# Refining a nanobody against a Streptomyces peptidoglycan-binding protein

The surface this nanobody covers is a patch of strands and loops where acidic side chains lie among aromatic and other nonpolar ones. It belongs to a peptidoglycan-binding protein from an unclassified Streptomyces, and the sequence shown may be just one domain of that protein. All structures and effects on binding described here are computed predictions, so they may be mistaken.

Target: MSRTKSFAPRAAVVATLLAASLATATPASAAGPVSGTWGDNPMLCATSSCVKNGNIVRMWQTILHGDDLYDDIDGVFGPNTAAATVKWQKAHGLANDADGWVGPNTWNKAYSWVTSHLYVTVPGEGSHYTWNWNGYESVYFIKASTTGVWEFNSDIDPTWRTATW

Starting nanobody: QVQLVESGGGLVQAGGSLRLSCAASGITGPINMMAWYRQDPGKQRALVARIIGDVNARYDDSVKGRFTISRDNAKNTVHLQMNSLKPEDTAVYYCNANVFAERKSYWGQGTQVTVSS

A model of the two together, with the target as the first chain:
Amino acid sequence: MSRTKSFAPRAAVVATLLAASLATATPASAAGPVSGTWGDNPMLCATSSCVKNGNIVRMWQTILHGDDLYDDIDGVFGPNTAAATVKWQKAHGLANDADGWVGPNTWNKAYSWVTSHLYVTVPGEGSHYTWNWNGYESVYFIKASTTGVWEFNSDIDPTWRTATW
Amino acid sequence: QVQLVESGGGLVQAGGSLRLSCAASGITGPINMMAWYRQDPGKQRALVARIIGDVNARYDDSVKGRFTISRDNAKNTVHLQMNSLKPEDTAVYYCNANVFAERKSYWGQGTQVTVSS
């Protein structure tokens, strides 16, 4: 991981270190795209303390859509997305964490859920994941074989996107 | 060059029928999904119906029982049979072809459907 995808503090500095006060702009250098595993993804929620807009929110809304919990894939994490997130968390064994916030536990559960639906691996292209709800595939995820970058798409939002924020 | 060409739109009285067609050309691999979307002024395009392969269809609730999507995979052509049309069905309808191997979906230019009361 990048520990600083959203800005990590450093280890405690011995007090008297002189003027290592770099008012460094925290390097919010790359905000995605999501690659590899999802445990280091930013926290999503409806408040300003989280990422609440962008393609990473569309990625999450696509996961909710795959389980028939959400259809307004607009990249805006509002109260309706939060309510659908609570339902998803409860349905996926996270009832003690069902606060409507997509933190590391929710992202890791979603990673396991999505990757349990491997459809095919295409050499030179990537691994394709899709799952059925009531017999209808509605969401599609591809992890690129060389970069590990995730692309996603759905029947209601057919633009292929990477998850940036 | 990829082209999706819609046809079959027009003006129809409420209760009437239209059949939209869309032919995709210039796509060299399998088209995984074909679909029809509608767009109302100032809004995002919304899924009306989609078909995966030639039998796996899904419909928006507002059109179930009135609209039927069908596809001829050998011709890369998708159709939308629109029966019992209502004024609220008035919109621009767009064809989409989703090609997973390319990581692309392709859009037609749209065809106007107008249902008068």

Residues are numbered sequentially along each chain, without an antibody numbering scheme. At the start, the nanobody's CDR1, CDR2 and neighbouring framework gather around target D155, while CDR3 lies against target Y140, I142 and W160 and reaches E125 and E151. Each candidate alters the best design so far, the incumbent, and is compared with it.

## CDR1 beside the target's D155

M33R, in CDR1, is predicted to boost binding greatly. The methionine only packs against target D155. Arginine keeps that packing and adds hydrogen bonds to target N153 and the backbone of S154. Meanwhile, nanobody N98 gives up its hydrogen bond to N153 and finds the backbone of target P158.

A long, positively charged hydrogen-bond donor probably suits this polar, acidic spot better than a nonpolar side chain does. The candidate becomes the incumbent.

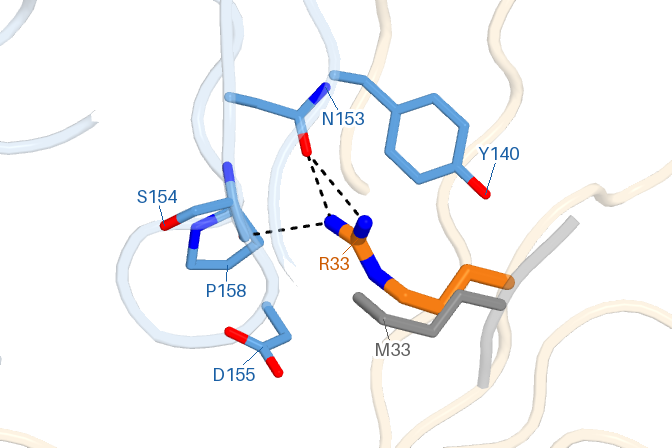
M33R near target N153, S154 and D155, with the old side chain in gray, the new one in orange and target residues in blue. In every panel, a dashed line is a polar contact in that particular model; the discussion ignores those that don't recur across predictions.

## Contacts across the three CDRs

F100V, in CDR3, leaves predicted binding about where it was. Phenylalanine packs against target Y140 and W160, and valine touches both as well as I142. Nanobody N98 regains its hydrogen bond to target N153, while nanobody R50 loses one to the backbone of E137. A small nonpolar side chain apparently serves as well as a ring here, and the incumbent stays.

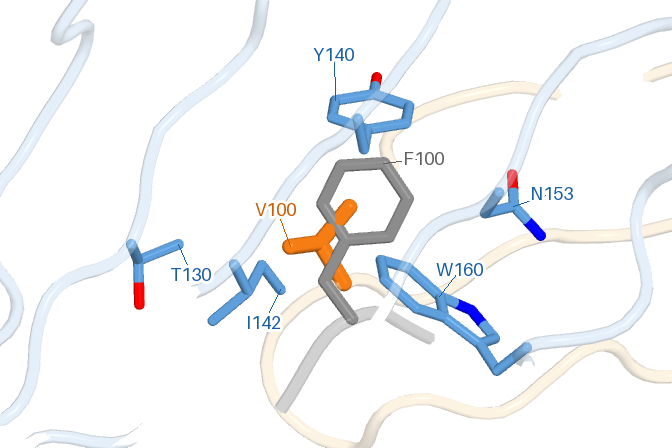
F100V beside target Y140, I142 and W160.

The CDR2 change R58Y makes no appreciable difference to predicted binding. Arginine packs on target Y136 and forms a salt bridge with D155, whereas tyrosine keeps only the packing. That bridge seems dispensable, perhaps because nanobody R33 and R50 already attend to D155. The change is not kept.

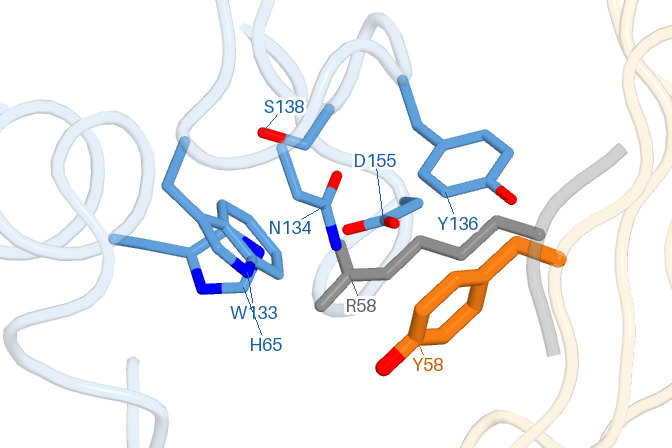
R58Y with target Y136, S138 and D155.

R33I/N96F/S105P is predicted to impair binding severely. The candidate has no reliable bound pose, so only the old contacts can guide us. Isoleucine cannot make the hydrogen bonds from nanobody R33 to target N153 and S154. In CDR3, N96 and S105 only graze target P158, with S105 also brushing W160, but a bulky ring or a rigid proline could disturb the loop's base. The blame cannot be divided, and all three changes are dropped.

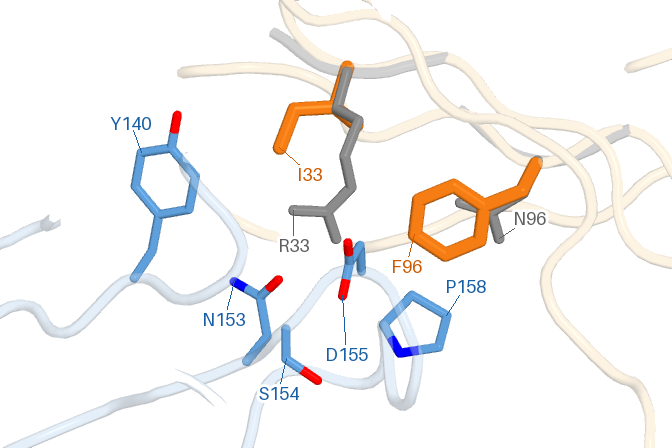
R33I and N96F, laid onto the incumbent's pose, near target N153, S154, D155 and P158.

Together, A57I/F100V are predicted to improve binding. Position 57, in CDR2, has no steady contact with the target as either residue, and V100 packs on target Y140 and W160 as phenylalanine did. Nanobody N98 trades the backbone of target P158 for N153, and nanobody R50 loses its bond to the E137 backbone.

Since F100V alone was neutral, the gain appears to need I57, by itself or in combination, though the contacts do not show why. Both changes enter the incumbent.

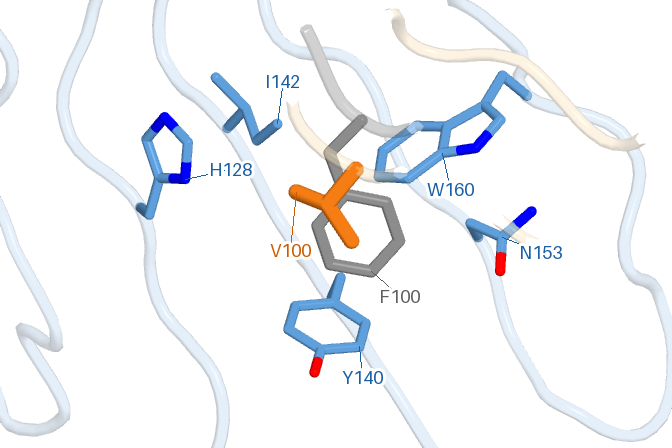
F100V among target Y140, I142 and W160.

With R33Y/E102Q, binding is predicted to diminish sharply. No dependable pose emerges. Tyrosine lacks the charge and flexibility of nanobody R33, and may be unable to reproduce its bonds to target N153 and S154. E102, in CDR3, has no steady target contact, but its replacement could also contribute. Neither change is retained.

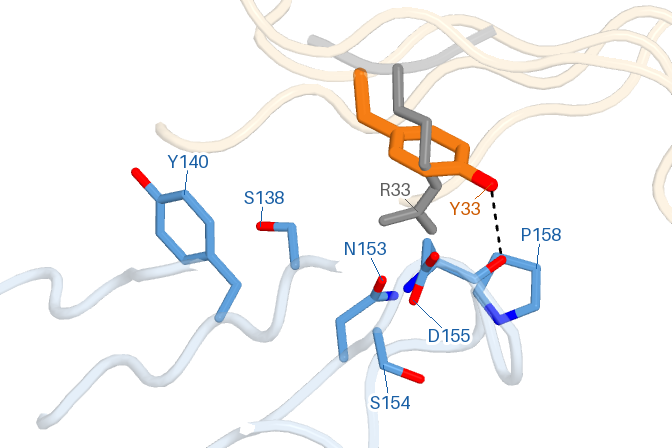
R33Y near target S138, N153, S154 and D155.

## CDR3 and the target's E125 and E151

E102R alone is predicted to impair binding heavily. Nanobody E102 holds no lasting contact with the target, yet the arginine version cannot be placed with confidence. Lost contacts do not explain this. Reversing the charge might alter the loop's shape or its electrostatic surroundings, so a residue can matter without visibly gripping the target. The incumbent keeps E102.

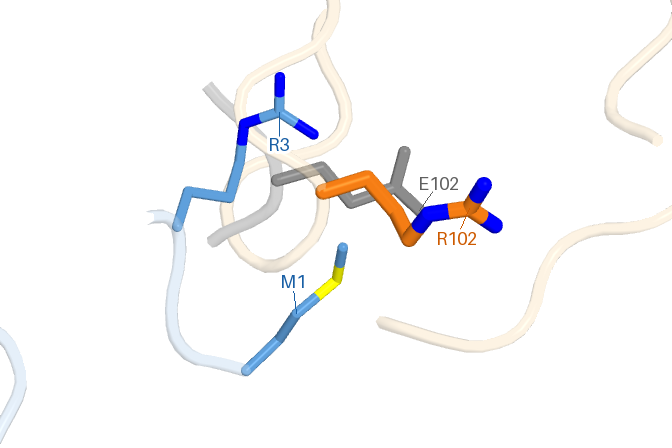
E102R, laid onto the incumbent's pose, with target M1 and R3.

I57A/A101V is predicted to diminish binding. Nanobody A101, in CDR3, just brushes target E125, while valine packs on H128, and the neighbouring V100 gains packing against target H128 and I142. Position 57 still makes no steady contact.

The extra packing thus brings no net benefit. The result fits a useful indirect role for I57, but A101V could also be responsible. The candidate is set aside.

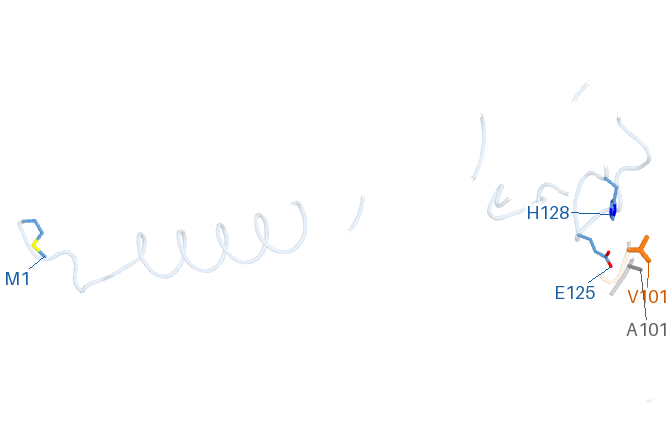
A101V near target E125 and H128.

R103S, in CDR3, is predicted to impair binding drastically. Nanobody R103 forms salt bridges with target E125 and E151 and packs against I142, E151 and W160. Serine has neither the charge nor the reach for this, which probably explains why no convincing pose is found. Arginine stays.

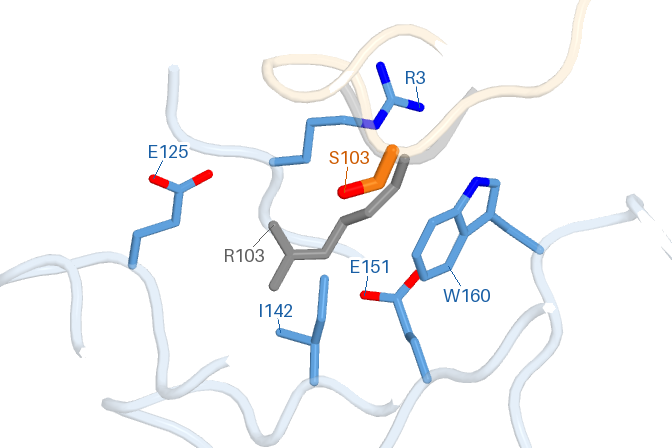
R103S, laid onto the incumbent's pose, facing target E125, I142, E151 and W160.

For R103T, too, binding is predicted to diminish steeply. The pose is again unresolved. Threonine offers a methyl group more than serine, but it remains short and neutral, so it is unlikely to span target I142 and W160 or pair with the glutamates. The incumbent is unchanged.

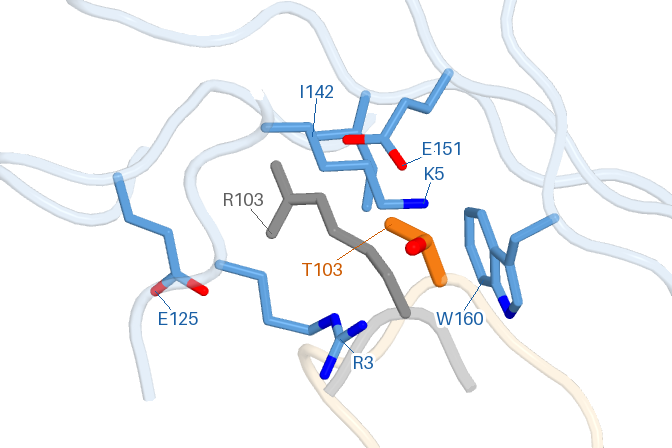
R103T, laid onto the incumbent's pose, with target E125, I142, E151 and W160.

N56R/R103K is predicted to impair binding by a wide margin. Lysine preserves the packing on target I142, E151 and W160 and the salt bridge to E151, but loses the bridge to E125. In CDR2, N56 donates or accepts a hydrogen bond at the backbone of target G135, while arginine merely skims N132 and Y136.

Arginine's broad charged tip at 103 may be needed to engage both glutamates, although the loss at 56 could matter as well. The pair is discarded.

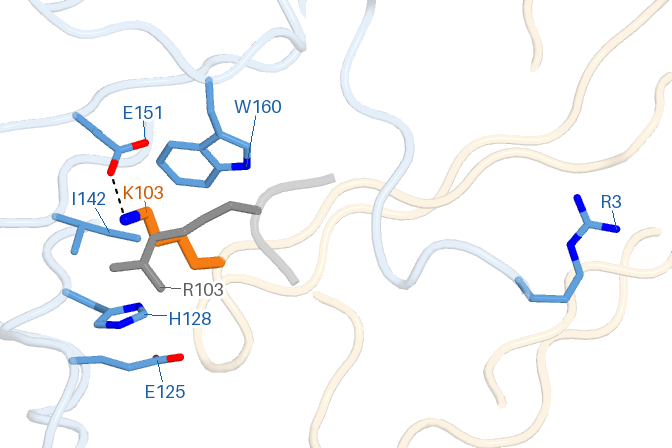
R103K beside target E125, I142, E151 and W160.

## Around the target's D155, W160 and P158

R50S/N98H is predicted to diminish binding substantially. This candidate also lacks a trustworthy pose. In CDR2, R50 packs on target D155 and forms a salt bridge with it, which serine cannot do. In CDR3, N98 hydrogen-bonds to target N153 and W160 and packs on W160, a geometry the larger histidine may not match. Either change could account for the loss, and neither is kept.

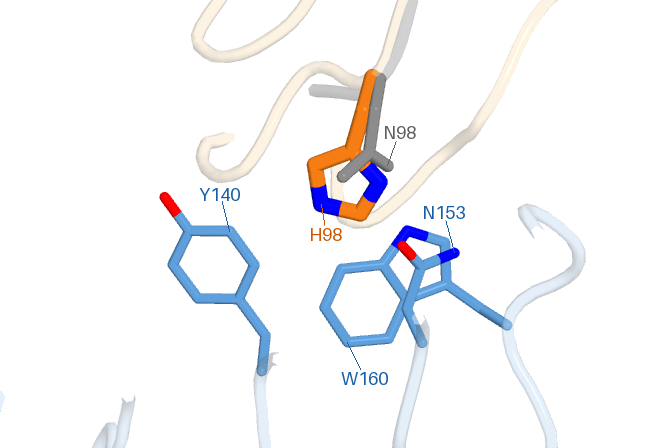
N98H, laid onto the incumbent's pose, near target Y140, N153 and W160.

Predicted binding is essentially unchanged by V99S, in CDR3. Valine and serine alike make only glancing contact with target W160. With so little interaction, swapping a nonpolar side chain for a polar one seems to matter little. The incumbent retains valine.

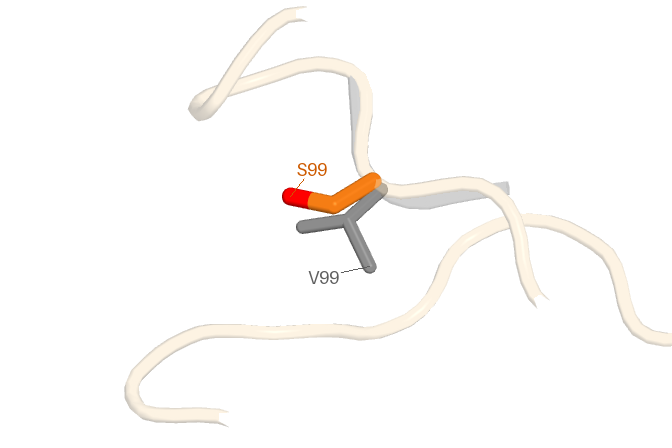
V99S, with no target residue close enough to be drawn.

P30S/N32D/R58K is predicted to boost binding. In this incumbent, nanobody R58 forms a salt bridge with target D68 and packs on Y136, whereas lysine pairs with E137 and D155. In CDR1, position 30 stays free of steady target contact, and position 32 only grazes Y140 before and after. Nanobody N98 loses its hydrogen bond to target N153.

The new salt bridges are a plausible source of the gain, but tyrosine at 58 was tolerated without any, and the CDR1 changes could act through loop shape. No single change can be credited, and all three join the incumbent.

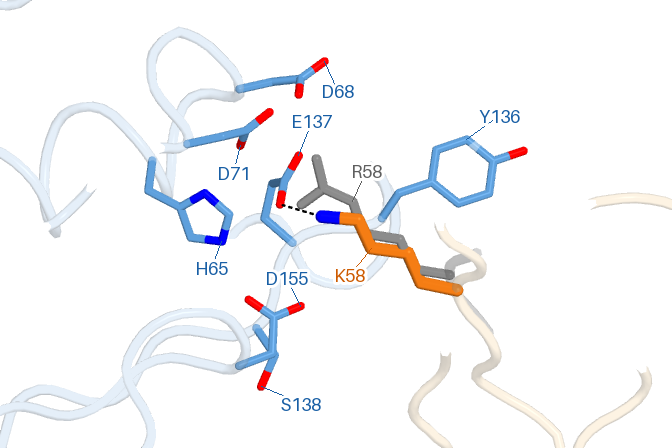
R58K among target D68, Y136, E137 and D155.

S105R, in CDR3, is predicted to impair binding strongly. Here the serine hydrogen-bonds to the backbone of target P158, and with arginine the model finds no secure pose. The much longer side chain may crowd that target loop, so serine is retained.

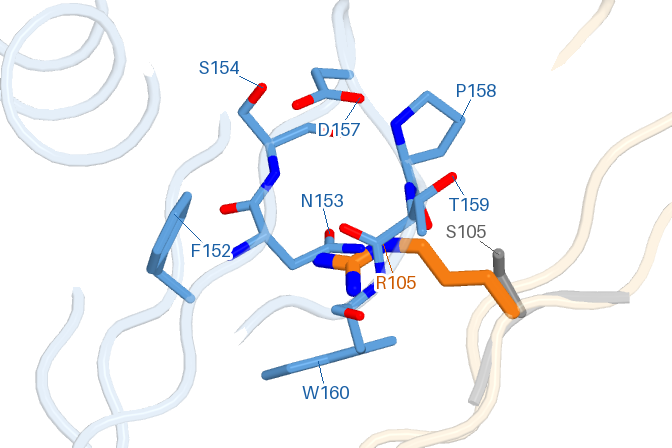
S105R, laid onto the incumbent's pose, near target D157, P158, T159 and W160.

## What this surface asks of a binder

The best design carries P30S/N32D/M33R/A57I/R58K/F100V. It is predicted to bind far better than the starting nanobody, with a confidently modelled interface.

Final nanobody: QVQLVESGGGLVQAGGSLRLSCAASGITGSIDRMAWYRQDPGKQRALVARIIGDVNIKYDDSVKGRFTISRDNAKNTVHLQMNSLKPEDTAVYYCNANVVAERKSYWGQGTQVTVSS

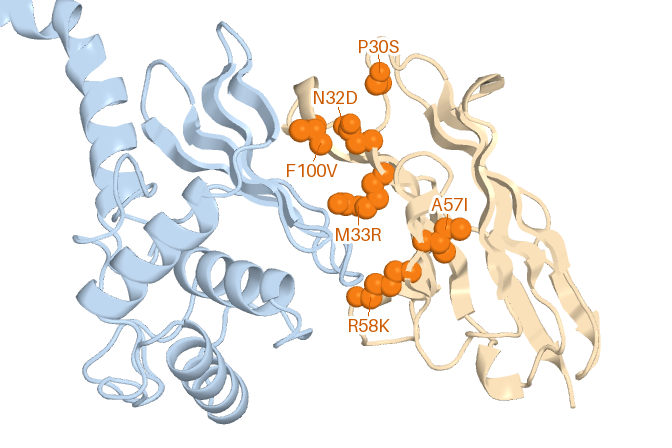
The final complex, with the target in pale blue, the nanobody in pale orange and side chains that differ from the start as orange spheres.

The predictions favor long, positive side chains facing the target's acidic sites, with the clearest evidence at nanobody R33 and R103. In the final model, R33 hydrogen-bonds to target S138, N153 and S154 and rests on D155. R103 bridges target E125 and E151 while lying along I142 and W160. Nanobody R50 and K58 also pair with target D155, and K58 with E137, though position 58 is more permissive.

Compact residues are favored near target W160 and P158, with nanobody N98 and S105 supplying hydrogen bonds. Position 100 accepts valine or phenylalanine against target Y140 and W160. Framework Y37, L47 and W107, never varied, cover the target's D155, I156 and P158.

The predictions argue against short, neutral residues at nanobody position 103, and against arginine at 102 or 105. Replacing R33, R50 or N98 also looks risky, although each was only replaced alongside other changes. Finally, they favor keeping I57 and E102, even though neither holds a steady contact with the target.